# Mutating a minibinder against a Bacillaceae metallophosphoesterase

Our target is a metallophosphoesterase family protein from the Bacillaceae, or possibly one domain of it. The site we will look at takes in the edge of a β-sheet and the loops and helices around it.

Here is the target: YVKRSLTLEVLDWLQQHSRSLIIDDIFLCHGTPHSDEVYLLEEMTEEGATLKSSKDIINALEGVEQDVVLCGHSHIPRTLYLPNGKLIINPGSVGLPAYIDDLPVPHKMESGSPHANYTIMEKNSTNWLVDQISVPYDWKKAAAMAEINQRQDWADALRMGRF

And here is the starting binder, 65 residues long: MRLVAASPAELDGEPGLSLVAPVEPPPDPEEARRRRERAKERLAEALEDGNVTPEVLAEIFAELN

This is the structural model for those sequences.
Amino acid sequence: YVKRSLTLEVLDWLQQHSRSLIIDDIFLCHGTPHSDEVYLLEEMTEEGATLKSSKDIINALEGVEQDVVLCGHSHIPRTLYLPNGKLIINPGSVGLPAYIDDLPVPHKMESGSPHANYTIMEKNSTNWLVDQISVPYDWKKAAAMAEINQRQDWADALRMGRF
Amino acid sequence: MRLVAASPAELDGEPGLSLVAPVEPPPDPEEARRRRERAKERLAEALEDGNVTPEVLAEIFAELN
């Protein structure tokens, strides 16, 4: 299929809220393969949100045949390579670099800076190159707009990407 | 294969889905740098305007080809 048809496939997935999509050797999901509300890569501990063990991530990916997995939800850019050979990528968020949530317990997710994040991936004959990019913009202006719209929580997050 | 991935801003409870779009491989490192700079600039403009939707992101990424 042509490149344009792949872009339309991803747009359809976003519009239909499908749980997952497969493109070439990449499995895409929002959270885990089975839930949009469960973090694939992070768990809540007494120290806050921390990275899961490789064993727990491998278990969460049971049944996924693809060697590359793309996830989101946490808004934290990450590139992980698992002992089973899978490459796991969270590309980060362009619009919200931190947030507070109550589920499964009260916690916060922090990318650590106000930058917008995206990721470029390039497959050569045998491997994926991964380049995670942080983009500066007028985040103070964005935060001021969030305050005007009575979202102080978003304004705080937009200014710092942390609390 | 060369792909760009990003999560758009989550507005009104939409899932924070990663947009994946194919990008033509650059012919050399200098062209790769120029494409990244253009993407950064266009993305910054969209963020400043508060208009970061899956459709806008797809348009930005398609123009890198």

The binder's first strand pairs with the target's backbone at Thr119, Met121 and Lys123. A loop then passes the target's Val94 and His30, and the binder's first helix lies against the target's Tyr137 and Asp138. Keep in mind that every structure and binding outcome here is computed, and none is measured.

## Step 1: A5S + R36V

We begin with A5S + R36V, and the result is a predicted loss in binding relative to the starting design. Originally, the binder's Ala5 packs against the target's Leu70 and Pro91, and its Arg36 forms a salt bridge with the target's Asp131. The variant cannot be placed reliably, so we have no new contacts to read. A hydroxyl in a nonpolar spot or the removed charge could be responsible.

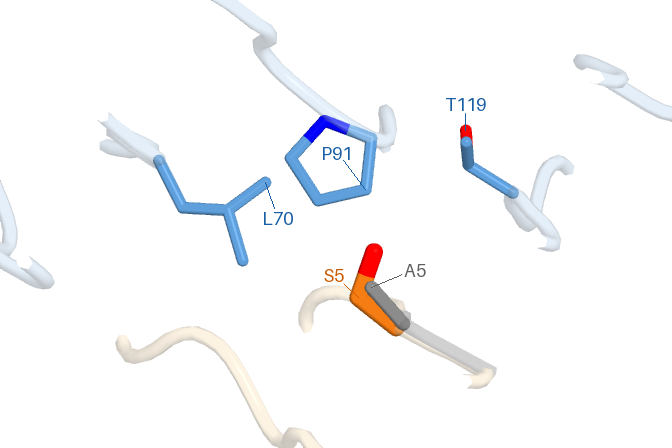
A5S near the target's Leu70, Pro91 and Thr119, with the old side chain gray, the new one orange and target residues blue. Here and below, any dashes link polar atoms that lie close in one sampled model; only those that persist from model to model count as bonds in the text.

## Step 2: A5V + A21V

The flag on A5V + A21V is a large predicted affinity gain. The binder's Val5 keeps alanine's contacts, including the backbone hydrogen bond to the target's Thr119, and also reaches the target's Met121. Binder residue 21 goes from grazing the target's Thr7 to making no lasting contact. Valine suits strands and offers more nonpolar surface, so Val5 is the likelier contributor, though it is not tested alone. We carry both mutations forward as the running best.

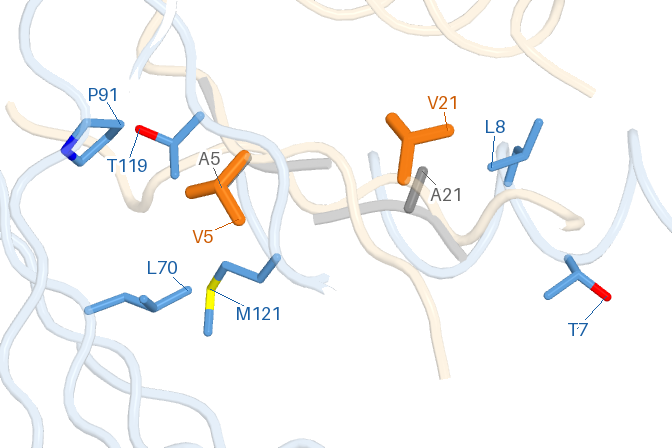
A5V and A21V, with the target's Thr7, Leu70, Pro91 and Met121.

## Step 3: V5A + A6P

For binding, V5A + A6P is predicted to be very harmful. The binder shifts, position 5 loses its packing and its hydrogen bond to the target's Thr119, and position 6 loses its light contacts. Alanine held its place at position 5 in the starting design, so I suspect the proline adds to the damage: it lacks a backbone NH and fits poorly in a strand.

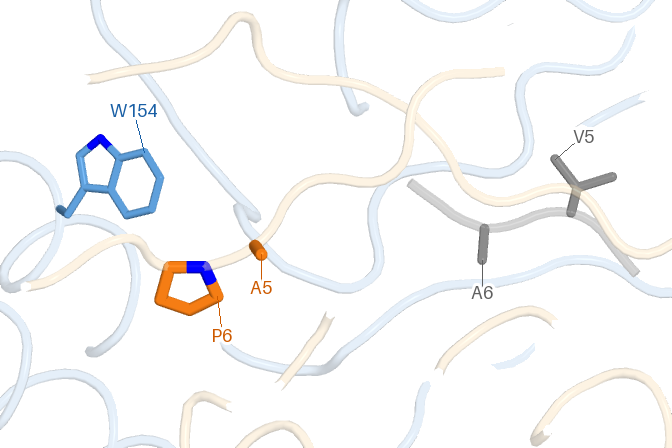
V5A and A6P with the target's Trp154, the old binder laid onto the new pose.

## Step 4: V5R + N65Q

When we examine V5R + N65Q, the prediction falls far below the running best. Where valine nestled against the target's Leu70, Pro91 and Met121, the binder's Arg5 only brushes the target's Pro91 and Val94, and the Thr119 hydrogen bond is gone. Binder residue 65 has no stable contact in either form. A long, charged side chain probably cannot settle into this nonpolar pocket.

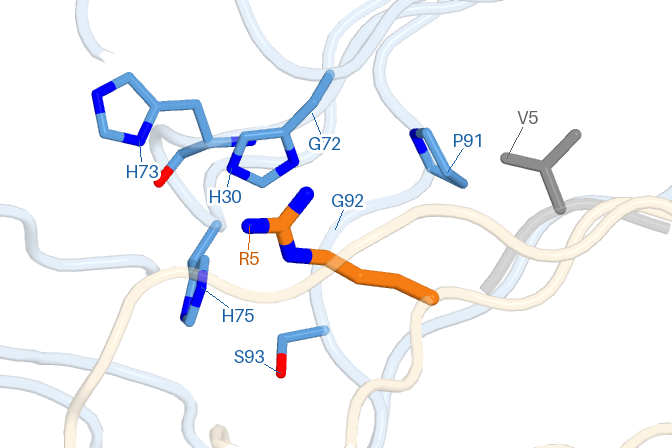
V5R near the target's His30, His75 and Pro91, the old binder laid onto the new pose.

## Step 5: L11M + E48K

L11M + E48K is flagged as a predicted loss of affinity. Binder residue 11 still touches the target's Trp154 but loses a backbone hydrogen bond to its Arg151. The binder's Glu48 packed against the target's Asp138 and Lys141 and hydrogen-bonded to the Asp138 backbone. You might expect lysine to welcome that nearby acid, yet it hardly makes contact, and the binder's Asp49 loses its salt bridge to Lys141. Repulsion from Lys141 may play a part.

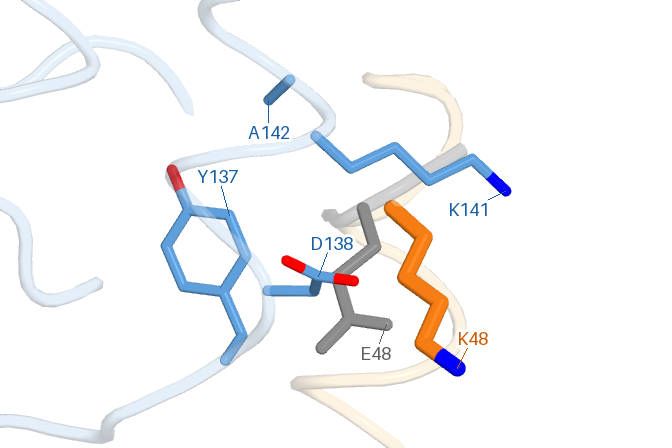
E48K beside the target's Tyr137, Asp138 and Lys141.

## Step 6: G16R + A44P

G16R + A44P is expected to harm binding. Binder residue 16 keeps its backbone hydrogen bond to the target's His30, and residue 44 still rests on the target's Tyr137. The contacts don't explain the loss. The cost may be internal, since the loop gives up a flexible glycine and the helix acquires a proline.

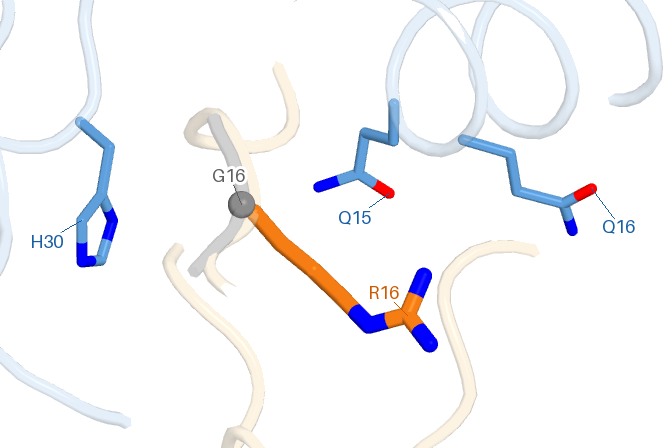
G16R near the target's Gln15, Gln16 and His30.

## Step 7: L17V + E48N

For L17V + E48N, predicted binding is on a par with the running best, so we keep neither mutation. Binder residue 17 trades the target's Ser20, Leu28 and Cys29 for its Leu14 and His30. The binder's Asn48 retains the hydrogen bond to the target's Asp138 backbone, which suggests that a neutral polar group can serve here. The salt bridge from the binder's Asp49 disappears again, with no evident net cost.

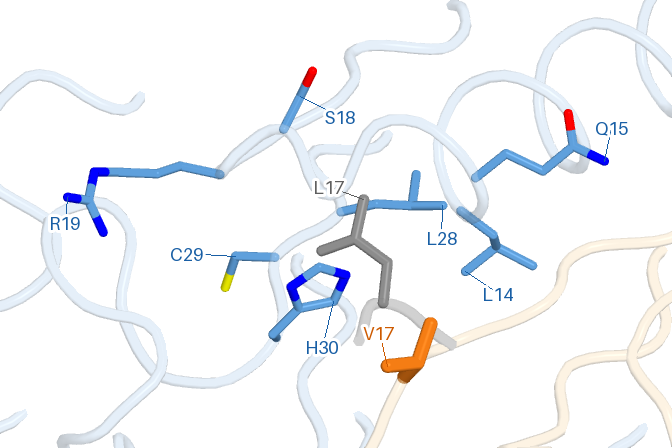
L17V among the target's Leu14, Leu28, Cys29 and His30.

## Step 8: L19F + K40R

The flag on L19F + K40R is a predicted drop in affinity. The binder's Leu19 had no settled contact, whereas Phe19 lies against the target's Val10 and Leu14. Binder residue 40 moves from skimming the target's Tyr118 to packing on its Val135. The binder's Asp49 loses its salt bridge, but step 7 tolerated that, so the cause is unclear.

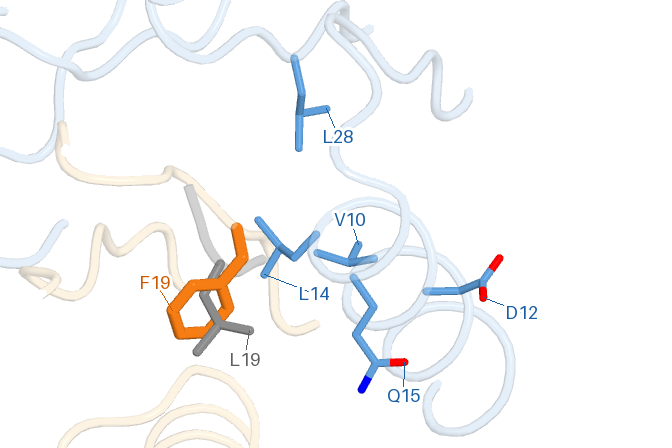
L19F near the target's Val10, Leu14 and Leu28.

## Step 9: V5W + S7A

In the model, V5W + S7A is harmful to binding. The binder's Trp5 stays paired with the target's Thr119 and adds its Leu28 and Cys71, but gives up its Met121. The binder's Leu3 also comes off the target's Trp128. Binder residue 7 keeps its backbone hydrogen bond to the target's Val94. The large ring plausibly crowds the pocket and disturbs the strand.

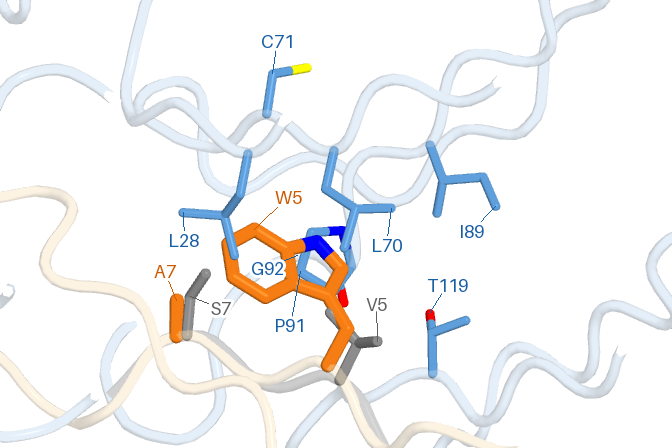
V5W and S7A, with the target's Leu28, Leu70, Cys71 and Pro91.

## Step 10: E48D + F61A

Turning to E48D + F61A, we find predicted parity, and the running best stays. The binder's shorter Asp48 still packs against the target's Asp138 and Lys141 but loses the hydrogen bond to the Asp138 backbone. Binder residue 61 makes no consistent contact before or after. That bond appears dispensable here, although new contacts between the binder's Glu10 and the target's His30 may compensate.

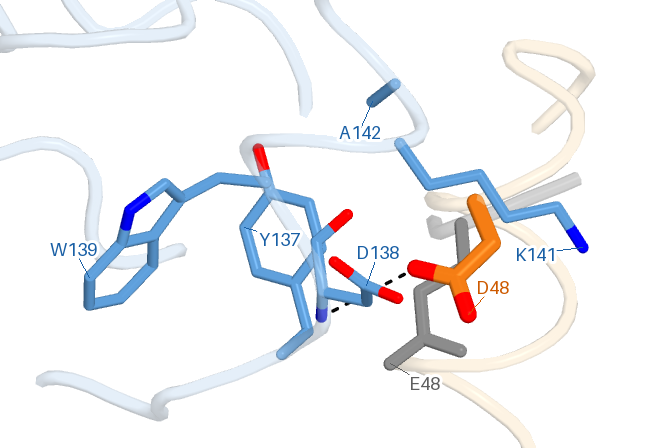
E48D beside the target's Tyr137, Asp138 and Lys141.

## Step 11: E10K + F61Y

E10K + F61Y is flagged as making little difference to predicted affinity. Binder residue 10 loses a faint contact with the target's Trp154, while the binder's Tyr61 reaches the target's Val94. Elsewhere, the binder's Ala9 and Leu43 lose packing. These small changes may simply cancel, and neither mutation is kept.

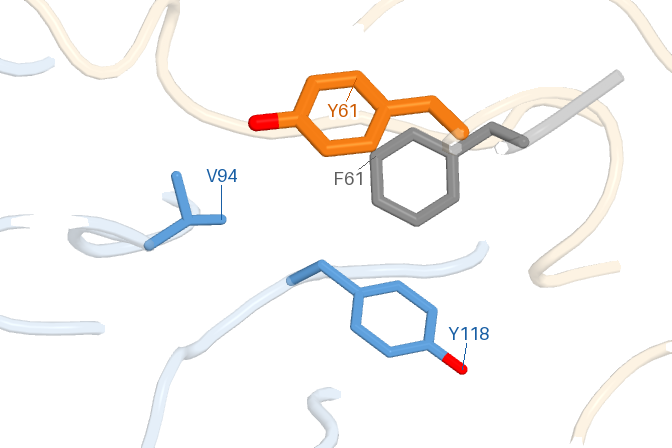
F61Y near the target's Val94 and Tyr118.

## Step 12: V5F + S7W

V5F + S7W is predicted to weaken binding. The binder's Phe5 retains valine's contacts and adds the target's Leu28, while its Trp7 shows only the existing backbone hydrogen bond to the target's Val94. The contacts alone don't account for this, but together with step 9 it hints that aromatic rings are too bulky for position 5.

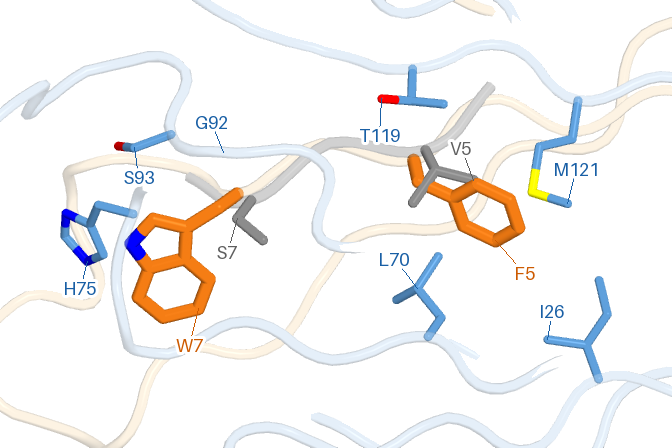
V5F and S7W, with the target's Leu70, His75, Thr119 and Met121.

## Step 13: S7Y + F61L

With S7Y + F61L, the result is a predicted gain over the running best. The binder's Tyr7 keeps serine's backbone hydrogen bond to the target's Val94 and now packs against the target's His30 and His75, whose rings are natural partners for an aromatic side chain. The binder's Leu61, like the phenylalanine before it, has no regular target contact. The new packing is a tempting explanation, but the mutations arrive together. Both go into the new running best.

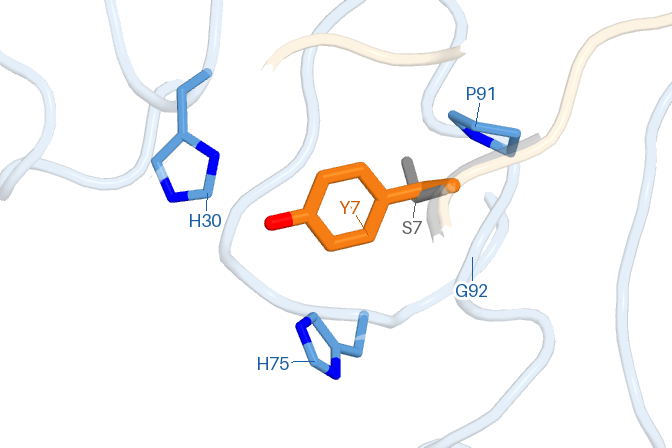
S7Y beside the target's His30 and His75.

## Step 14: L43V + L47A

For binding, L43V + L47A is computed to be strongly harmful. The binder's Leu47 spanned the target's Val94 and Tyr137, while alanine reaches only Tyr137. Binder residue 43 exchanges a slight touch on Val94 for packing on the target's Tyr118. Contacts appear elsewhere, but trimming both leucines probably leaves this hydrophobic patch poorly filled, and may loosen the binder's own core.

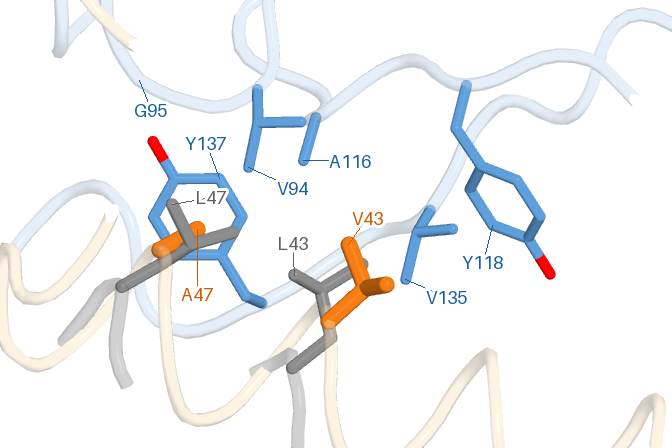
L47A and L43V, with the target's Val94, Tyr118 and Tyr137.

## Step 15: Y7A + P26S

For Y7A + P26S, the prediction is roughly level with the running best, which we keep. The binder's Ala7 loses the target's His30 and His75 but holds the Val94 backbone hydrogen bond. Binder residue 26 stays clear of the target. So the tyrosine ring looks optional, and we should be cautious about crediting it for step 13.

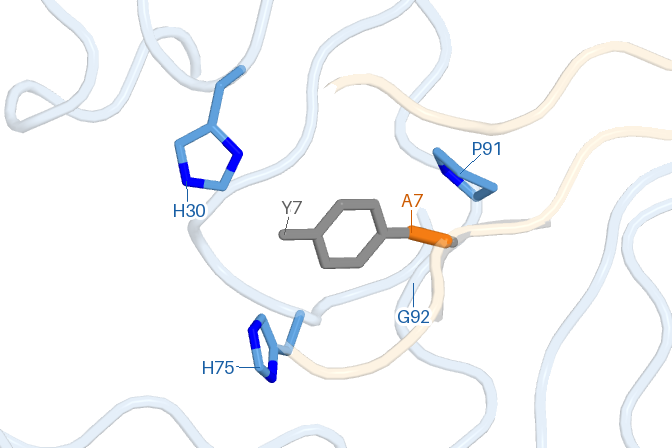
Y7A near the target's His30 and His75.

## Step 16: M1K + R2Q

The flag on M1K + R2Q is a large predicted affinity loss. The binder's Met1 made a backbone hydrogen bond with the target's Lys123, which Lys1 only grazes. At binder position 2, arginine's salt bridge to the target's Glu122 becomes a neutral hydrogen bond. Fraying at the strand's end and weaker charge pairing could both contribute.

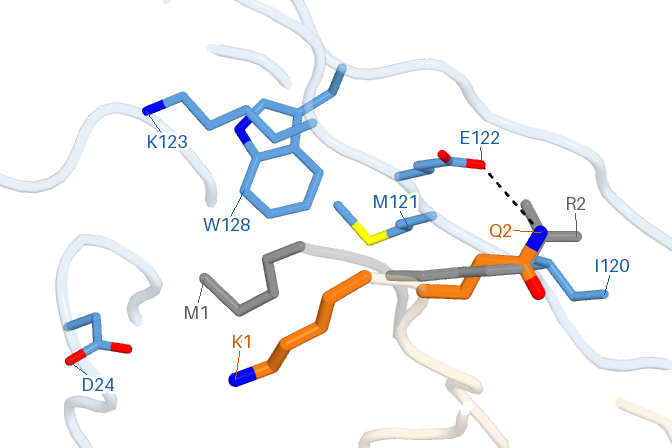
R2Q and M1K, with the target's Ile120, Glu122 and Lys123.

## Step 17: Y7P + E48K

Y7P + E48K is expected to do binding serious harm. The binder's Pro7 leaves the histidines and nestles against the target's loop from Pro91 to Val94, as well as its Asn117 and Tyr118. But the Val94 hydrogen bond is lost, as you might expect without a backbone NH. The binder's Lys48 abandons the target's Asp138 and Lys141 for its Met145. Lysine here also featured in the loss at step 5, so the blame may be shared.

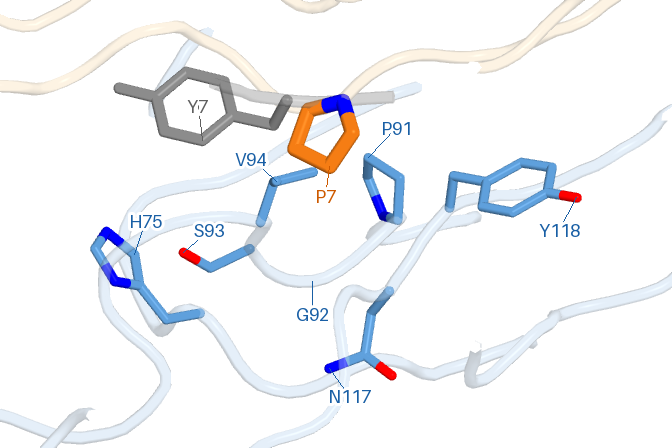
Y7P by the target's Pro91, Val94 and Tyr118.

## Step 18: L43F + E48D

Examining L43F + E48D, we get a predicted loss relative to the running best. Where leucine only skimmed the target's Val94, the binder's Phe43 presses on it and on the target's Tyr118 and Val135. The binder's Asp48 keeps the hydrogen bond to the target's Asp138 but loses touch with its Lys141. Aspartate was tolerated in step 10, so crowding by the ring is my tentative reading.

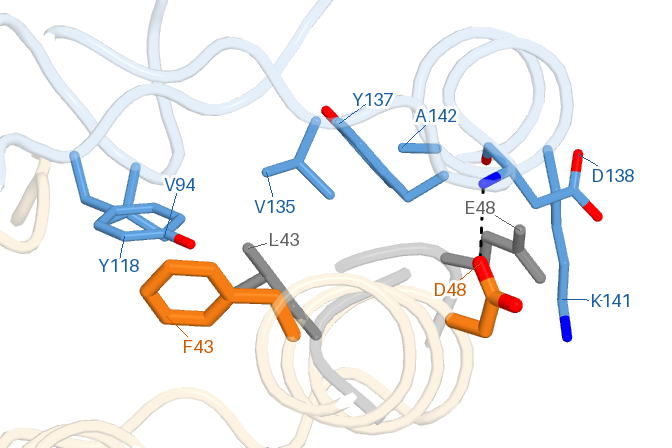
E48D and L43F, with the target's Val94, Tyr118, Val135 and Asp138.

## The resulting design and what this target wants

The best design overall comes from step 13 and carries A5V + S7Y + A21V + F61L. Its interface is modelled with confidence, and it is predicted to bind far better than the start.

Here is its sequence: MRLVVAYPAELDGEPGLSLVVPVEPPPDPEEARRRRERAKERLAEALEDGNVTPEVLAEILAELN

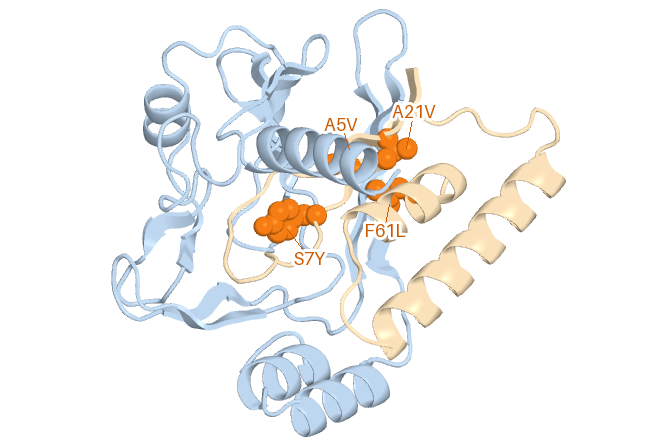
The final complex, with the target pale blue, the binder pale orange and side chains that differ from the start as orange spheres.

Mutations always came in pairs, so our lessons remain inferences. Above all, the predictions favor an intact first strand on the binder, with Met1 paired to the target's Lys123, Arg2 facing its Glu122, and a compact hydrophobic valine at position 5 against its Leu70, Pro91 and Met121. Variants with a polar, charged or aromatic residue at position 5 all fare worse. At binder position 7, the backbone hydrogen bond to the target's Val94 seems more important than the side chain, with tyrosine and alanine both accommodated.

On the binder's first helix, the predictions favor leucines at positions 43 and 47, by the target's Val94 and Tyr137. Position 48, by the target's Asp138 and Lys141, accepts an acidic or neutral polar side chain. They argue against lysine there, against proline at binder positions 6, 7 and 44, and against adding bulk just to touch more of the target.